Designing a minibinder against a Streptomyces DUF3558 protein

The target was a DUF3558 domain-containing protein from Streptomyces, and the sequence used may represent just one domain of it.

Target sequence: MGSATRTWSVRCAAAAAAALLVGCGSSGGGGGSGSDGEATALDKAQVAALLPDKAAMPGWKRRENASTSPMNALAKRTLCPVKGNAGCENSSYMGSVSFEREDRDAAVRFWLVAYKDEKAADAAYEVLWKHTARTNGREKADLGTLGDERDARSGPEGYGGAHSLTGQLRVGTTVLWAATDAPSEDTFDKDLAKDLAALFAERSQQAQNGEKPSAKLGS

The starting design was a helical minibinder of 89 residues: SFEELVKALAKLLGIDEKKAKKAVKKAAKAVEKALKEKGIKNNKDFEKAFKKEFFKHMPDLSKEEKYHLGIFFRINGISKEVYEYLKSQ

A model of the two together, with the target as the first chain:
Amino acid sequence: MGSATRTWSVRCAAAAAAALLVGCGSSGGGGGSGSDGEATALDKAQVAALLPDKAAMPGWKRRENASTSPMNALAKRTLCPVKGNAGCENSSYMGSVSFEREDRDAAVRFWLVAYKDEKAADAAYEVLWKHTARTNGREKADLGTLGDERDARSGPEGYGGAHSLTGQLRVGTTVLWAATDAPSEDTFDKDLAKDLAALFAERSQQAQNGEKPSAKLGS
Amino acid sequence: SFEELVKALAKLLGIDEKKAKKAVKKAAKAVEKALKEKGIKNNKDFEKAFKKEFFKHMPDLSKEEKYHLGIFFRINGISKEVYEYLKSQ
């Protein structure tokens, strides 16, 4: 080792130390370090933090508690219930939480899949959308320019005239869903549904940037 | 579709499609009875009633399986599919 230190291995000794500090830190994982990196794989704690909480949802009550889990075989069958669990390749974690507005005139479910890298999330997006979009009787809806990719369908949800909008988005290494519903078409607020999708997208973007998610509805 | 829902449900739970279909149909029939008795006011109550009856017919579900079924039912539009199925009977 010493024989190469001056000319042929000096870059090895000094550059290796500098390269080790820079290169070895690229394993992914959040941290709020302010790095210049691209989209970042999220760990379980970051996925949990990304799910909207009560502070993010003023005027709303939690309907089902937030939960995160690894993408084990059961989770893959749940989110990717097609041949070979297509859409769940290189997936790491899932998360879910739901809320109901205190007036009981709106409800939302947020769920997501975090992937090992942006390429995996991007490859999964259309497969997941094809499955999500299978529900008959619903029309394409517009989510503007939210996320890196976005799609939505809106229409009848089931019994009693219930109406909903389900949005699917990709933000970096995550695919996100926000499904907002109301008891009837007359009470369904499309702008609220878009705002809820935007909330989830912004929280994921904050996580991708290494920040603690802080976006909240109505701010 | 209803048939695709049943197929995906069987796969999720690792059970045979006939068993999955039977459980869904039994739960749907119980909900239909509640509809006739005016015991269901809205879609939220419809979904709640269906899940309750489905879990009765699948007593061996783990806590983890029940959690995932909640997500699965939302993704696949369970209330819409079951309601349309009942209307077609």

The site on the target included a helical stretch (Leu74, Ala75, Arg77, Thr78 and Leu79), strands bearing Arg63, Met94 and Trp111, a patch around His131 and Arg134, and a loop carrying Glu157, Gly158 and Tyr159. All structures here were computed, and every statement about binding is a prediction drawn from a modelled interface, not a measurement. Each variant was made from, and compared with, the best design so far, called the baseline. Edits always refer to the binder.

1. N43S with K51P gave a much poorer predicted binder. In helix 3, Asn43 had packed against target Gly158, Tyr159 and Ala162, whereas serine kept only the hydrogen bond to the Tyr159 backbone. Pro51 gave up a salt bridge to target Glu64 and may also have strained the helix, since proline lacks a backbone NH. Either edit could have been responsible.

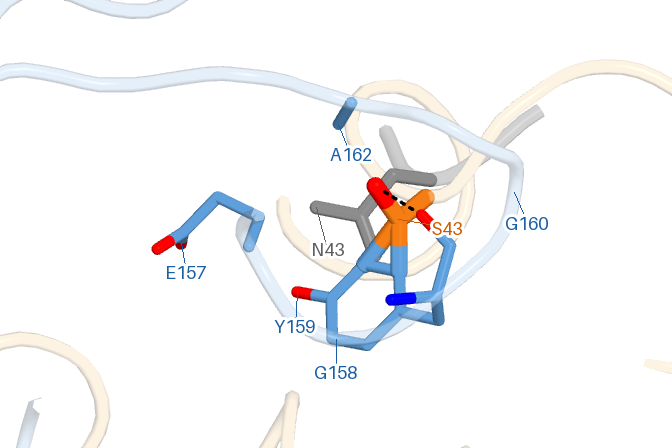
N43S beside target Gly158, Tyr159 and Ala162, with the old side chain gray, the new one orange and the target's residues blue. Here and below, any dashes link polar atoms that lie close in one sampled model; the discussion ignores those that don't recur across predictions.

2. K48E left predicted affinity about the same and was not kept. Lys48 in helix 3 had made no lasting contact with the target. Glutamate formed a salt bridge with target Arg63 but also lay near target Glu64, so attraction and repulsion may have cancelled.

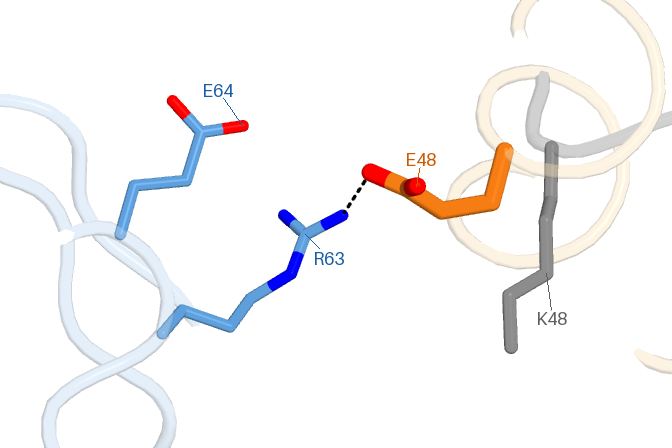
K48E with target Arg63 and Glu64.

3. E64S and K80D together were expected to reduce affinity. The binder's Glu64, in helix 4, had hydrogen-bonded to target Asn72 and rested against Leu74, which serine only grazed. In helix 5, Asp80 traded a hydrogen bond to the target's Asn136 backbone for one to the Gly158 backbone, plus a salt bridge with Arg134. Binder Asn76 meanwhile lost its bond to that arginine, so the gains apparently did not cover the losses.

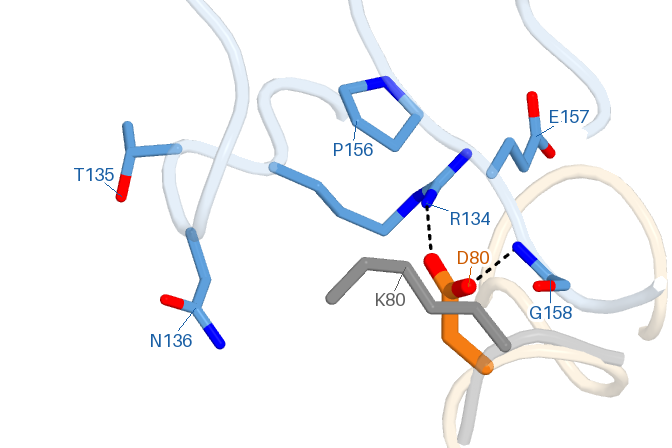
K80D among target Arg134, Asn136, Glu157 and Gly158.

4. The variant carrying K11E, E64D, Y67A and N76D was a far poorer predicted binder. Glu11 retained the backbone hydrogen bond to target Arg77, but the shorter Asp64 and Ala67 largely withdrew from target Asn72, Leu74 and Ser67. Asp76 replaced hydrogen bonds to target His131 and Arg134 with a salt bridge to the arginine alone. Thinner contact along helix 4 was a plausible cause.

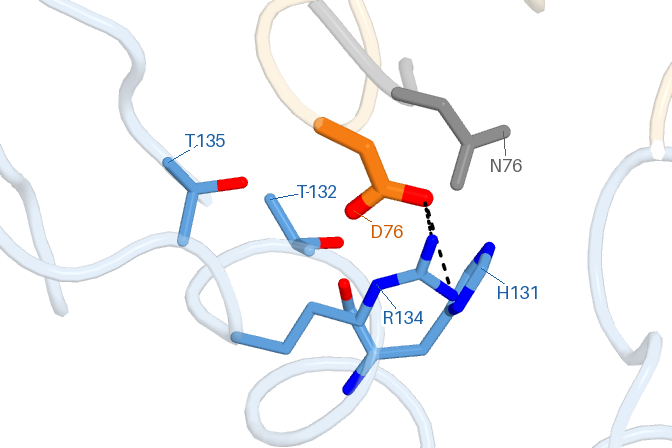
N76D near target His131 and Arg134.

5. Pairing N43E with G70Y was expected to reduce affinity sharply. Glu43 lost the asparagine's hold on target Tyr159 and merely brushed that loop. Tyr70 reached from helix 4 to target Glu64, while binder Arg74 and Asn76 lost their links to target Glu157 and Arg134, respectively. A large ring replacing glycine may have shifted the helix, though the two effects could not be separated.

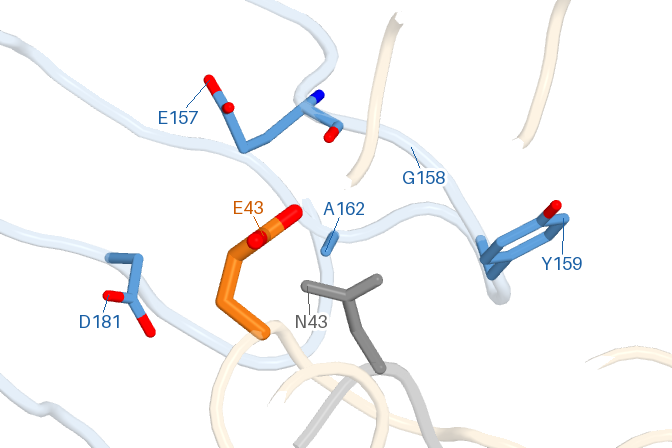
N43E with target Glu157, Gly158, Tyr159 and Asp181.

6. L12M, N43E, I75F and Y83D produced a much poorer predicted binder. Met12 in helix 1 preserved the leucine's contacts, and Phe75 in helix 4 exchanged target Trp111 for His131. Glu43 kept a hydrogen bond to the target's Tyr159 backbone, but neither it nor Asp83 in helix 5 packed against that tyrosine as their predecessors had. Losing contact with both aromatic residues may have been costly.

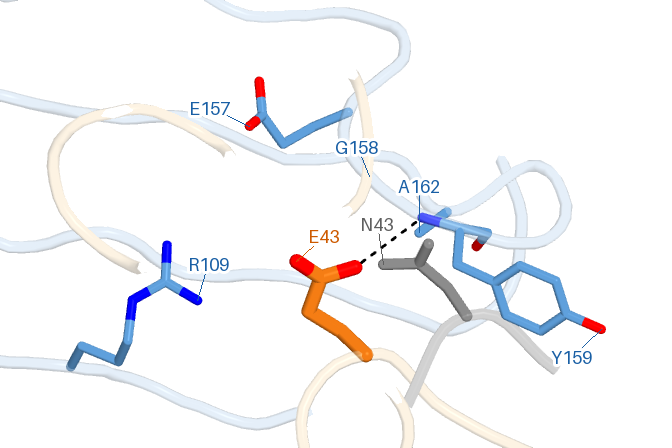
N43E with target Arg109, Glu157 and Tyr159.

7. With F46D and I75L, predicted affinity fell steeply. Leu75 touched target Leu79 and Trp111, as isoleucine had. In helix 3, Asp46 still met target Tyr159 and even added a hydrogen bond to its backbone, but binder Ile40 stopped packing there. A carboxylate, which is costly to strip of water, probably suited this hydrophobic cluster less well than phenylalanine, although Leu75 may have contributed.

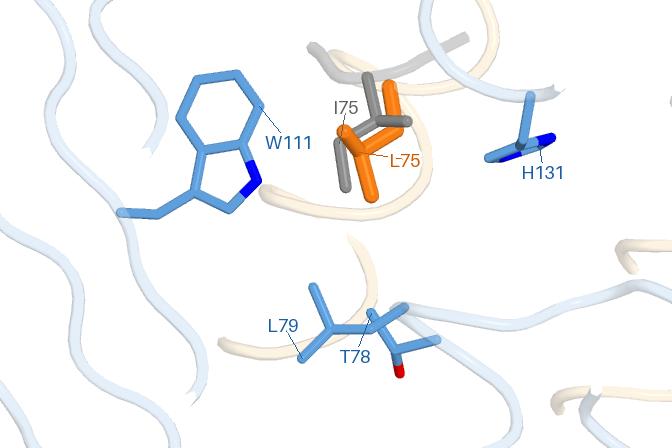
I75L among target Thr78, Leu79, Trp111 and His131.

8. L12V plus N76L made a far poorer predicted binder. Leu12 had lain against target Leu74, Arg77 and Thr78, and Asn76 had made hydrogen bonds to target His131 and Arg134 that a leucine side chain cannot form. The variant could not be placed reliably on the target, so no new contacts were available to explain the result.

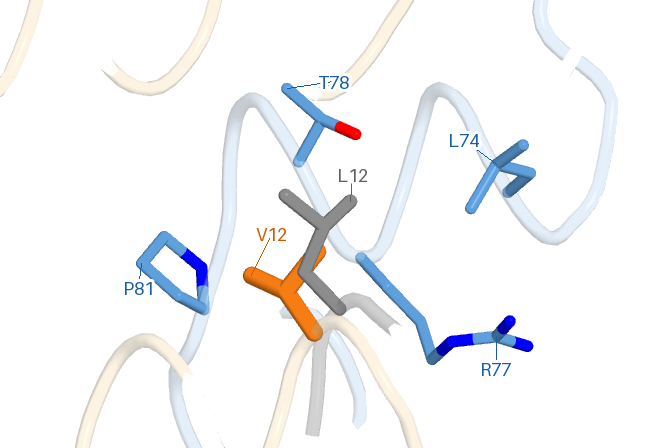
L12V with target Leu74, Arg77, Thr78 and Pro81.

9. L12M, N43E, Y67E and H68F brought no clear change in predicted affinity, and the baseline stood. Met12 again matched leucine, Glu43 moved to the target's acidic Glu157 and Asp181, and Glu67 scarcely reached target Ser67. In helix 4, Phe68 kept the histidine's contacts with target Leu74, Ala75, Thr78 and Met94 and added Ser69. It may have offset losses elsewhere; in any case, N43E did not always bring a large penalty.

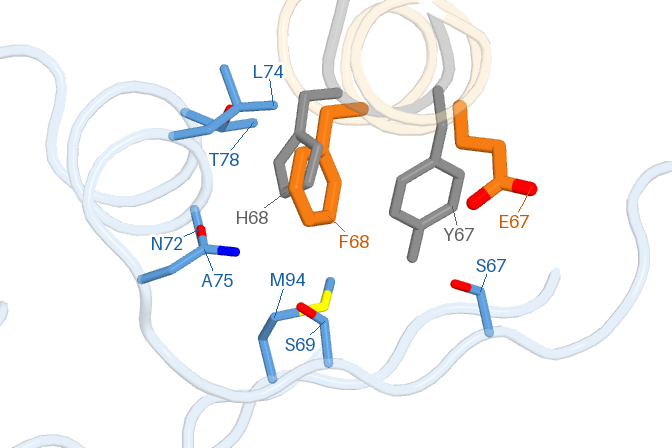
H68F and Y67E beside target Ser67, Ser69, Leu74 and Met94.

10. The combination of L12I, K44R, G70A and Y83W was a comparable predicted binder and was not carried forward. Arg44 in helix 3 kept the salt bridge to target Glu100 and added a hydrogen bond to the Arg104 backbone, but sat near the positive Arg63. Trp83 covered target Gly158 as well as Tyr159, while Ile12 lost target Leu74 and Ala70 had no stable partner. Gains and losses may have balanced.

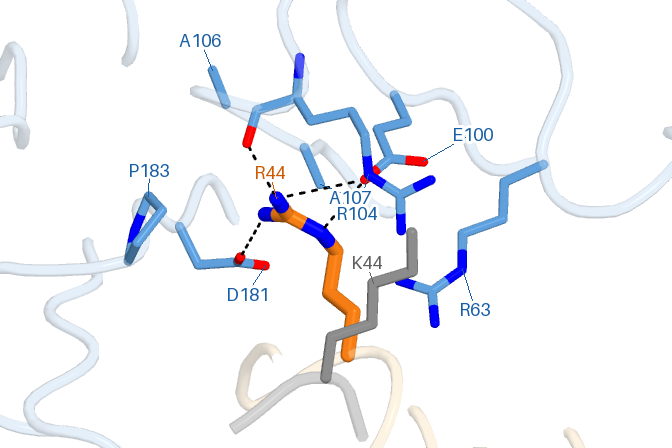
K44R among target Arg63, Glu100, Arg104 and Ala107.

11. E65L with S79L was expected to reduce affinity. Leu65 in helix 4 packed against target Leu74, which glutamate had hardly touched. In helix 5, however, replacing Ser79 removed a hydrogen bond to the target's Glu157 backbone, and the new leucine found no partner. That loss, with weakened contacts at binder Leu12, may have outweighed the gain.

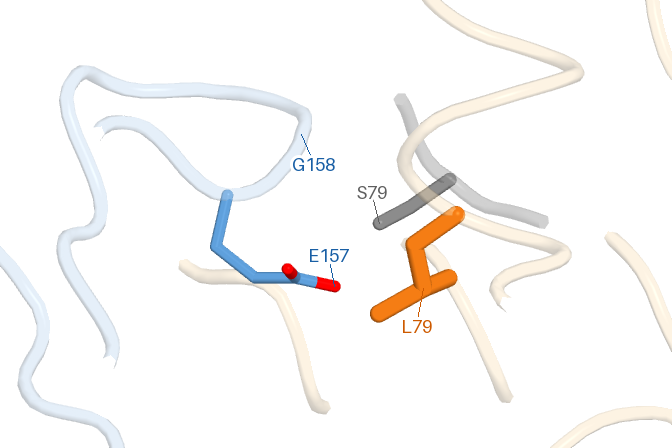
S79L near target Glu157 and Gly158.

12. H68W was expected to enhance affinity, and this variant became the baseline. Like phenylalanine earlier, tryptophan retained the contacts with target Leu74, Ala75, Thr78 and Met94 and extended to Ser69. Its broad ring probably covered this largely nonpolar surface better than histidine did. Nearby, binder Tyr67 gained a hydrogen bond to target Ser67, and binder Arg74 a salt bridge to target Glu64, while some other contacts lapsed. Because the edit came alone, the net gain could be assigned to it.

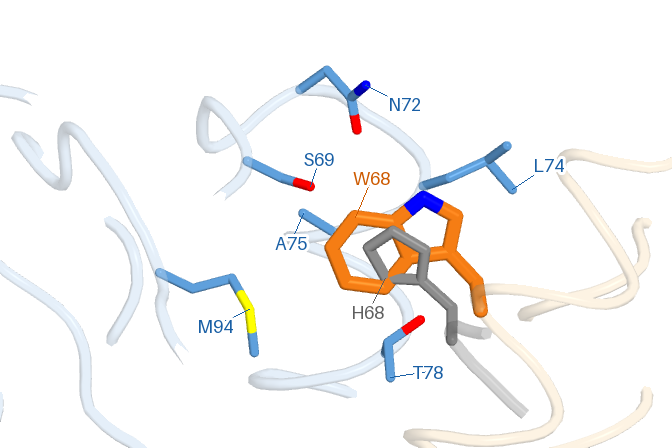
H68W with target Ser69, Leu74, Ala75, Thr78 and Met94.

13. Adding A8E and Y83W gave a better predicted binder, and both edits joined the baseline. In helix 1, Glu8 kept the alanine's contact with target Pro81 and added a hydrogen bond to His131 and a salt bridge with Arg134. Trp83 lay against target Gly158 and Tyr159, as tyrosine had in the preceding baseline. The new polar contacts suggested a role for Glu8, but neither edit was tested alone.

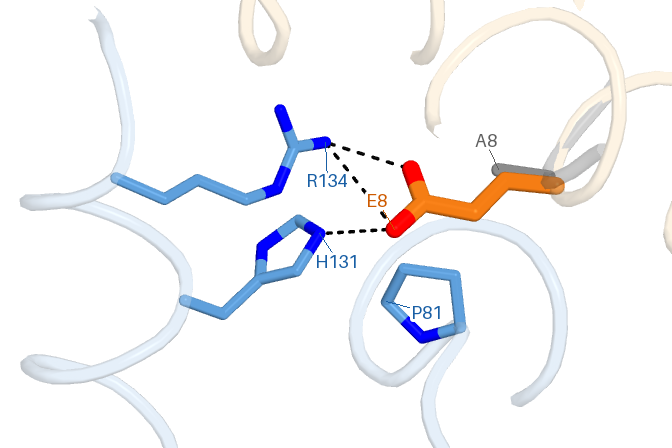
A8E beside target Pro81, His131 and Arg134.

14. K11Y, L12I, L35I and I75V were together expected to enhance affinity, and all were carried forward. Where Lys11 had only skimmed the surface, tyrosine packed against target Arg77, Pro81 and Val82 and hydrogen-bonded to Asn85 and the Val82 backbone. Ile12 shifted some packing from target Arg77 to Pro81, Ile35 in helix 2 stayed on target Tyr159, and Val75 kept target Trp111 but lost Leu79. The ring and hydroxyl of Tyr11 offered a plausible, though unproven, explanation.

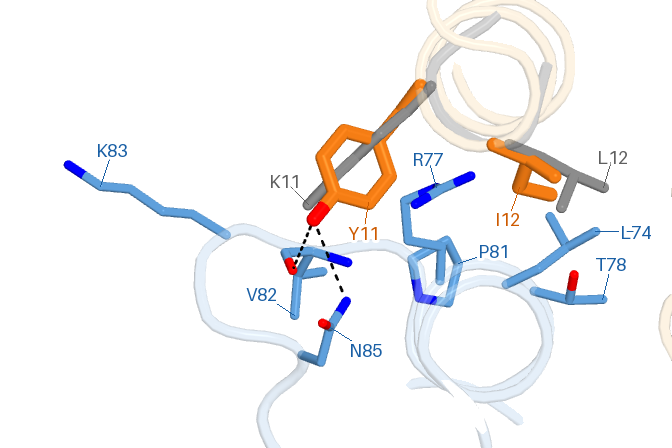
K11Y and L12I with target Arg77, Thr78, Pro81, Val82 and Asn85.

15. A34I and K38G left predicted affinity essentially unchanged, so the baseline was retained. Neither position 34 in helix 2 nor position 38 in the following loop made persistent contact with the target before or after editing, which probably explained the lack of effect.

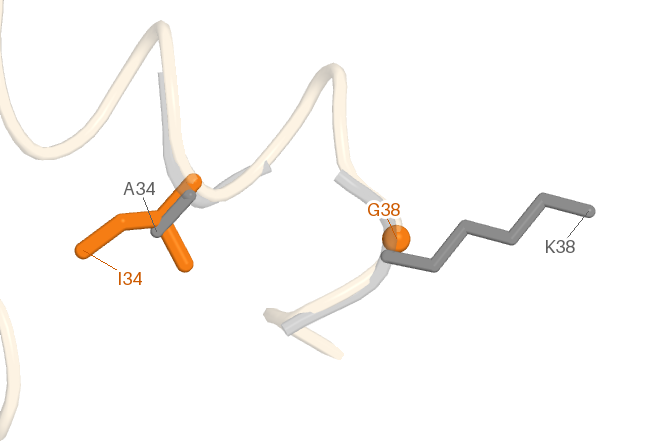
A34I and K38G, with no target residue near enough to be drawn.

The best design overall was variant 14, a far better predicted binder than the start, with a confidently modelled interface. It carried A8E, K11Y, L12I, L35I, H68W, I75V and Y83W.

Final sequence: SFEELVKELAYILGIDEKKAKKAVKKAAKAVEKAIKEKGIKNNKDFEKAFKKEFFKHMPDLSKEEKYWLGIFFRVNGISKEVWEYLKSQ

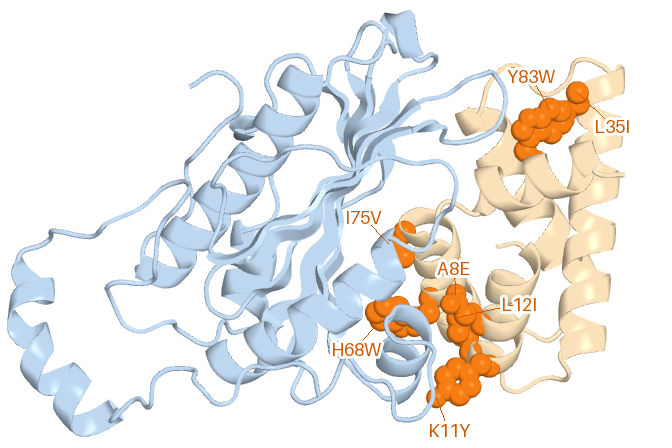
The final complex, with the target pale blue, the binder pale orange and side chains that differ from the start as orange spheres.

Against this target, the predictions favored a large aromatic residue at binder position 68, where tryptophan covered the surface around target Leu74, Thr78 and Met94. In helix 1 they favored, as parts of combined edits, an acid at 8 facing target His131 and Arg134, tyrosine at 11 on the target's Pro81 loop, and an aliphatic residue at 12. Target Tyr159 was best surrounded by hydrophobic side chains at binder positions 35, 40, 46 and 83, with Asn43 bonding to its backbone. The best design also had an aliphatic residue at 75 against target Trp111, and kept the polar contacts of binder Lys44, Glu64, Tyr67, Arg74, Asn76 and Lys80.

The predictions disfavored variants that put proline in helix 3, replaced the aromatics at 46 or 83 with aspartate, shortened binder Glu64, placed a bulky ring at 70, or exchanged Asn76 or Ser79 for leucine. Each of those edits came with others, so these cautions apply most firmly to the combinations tried.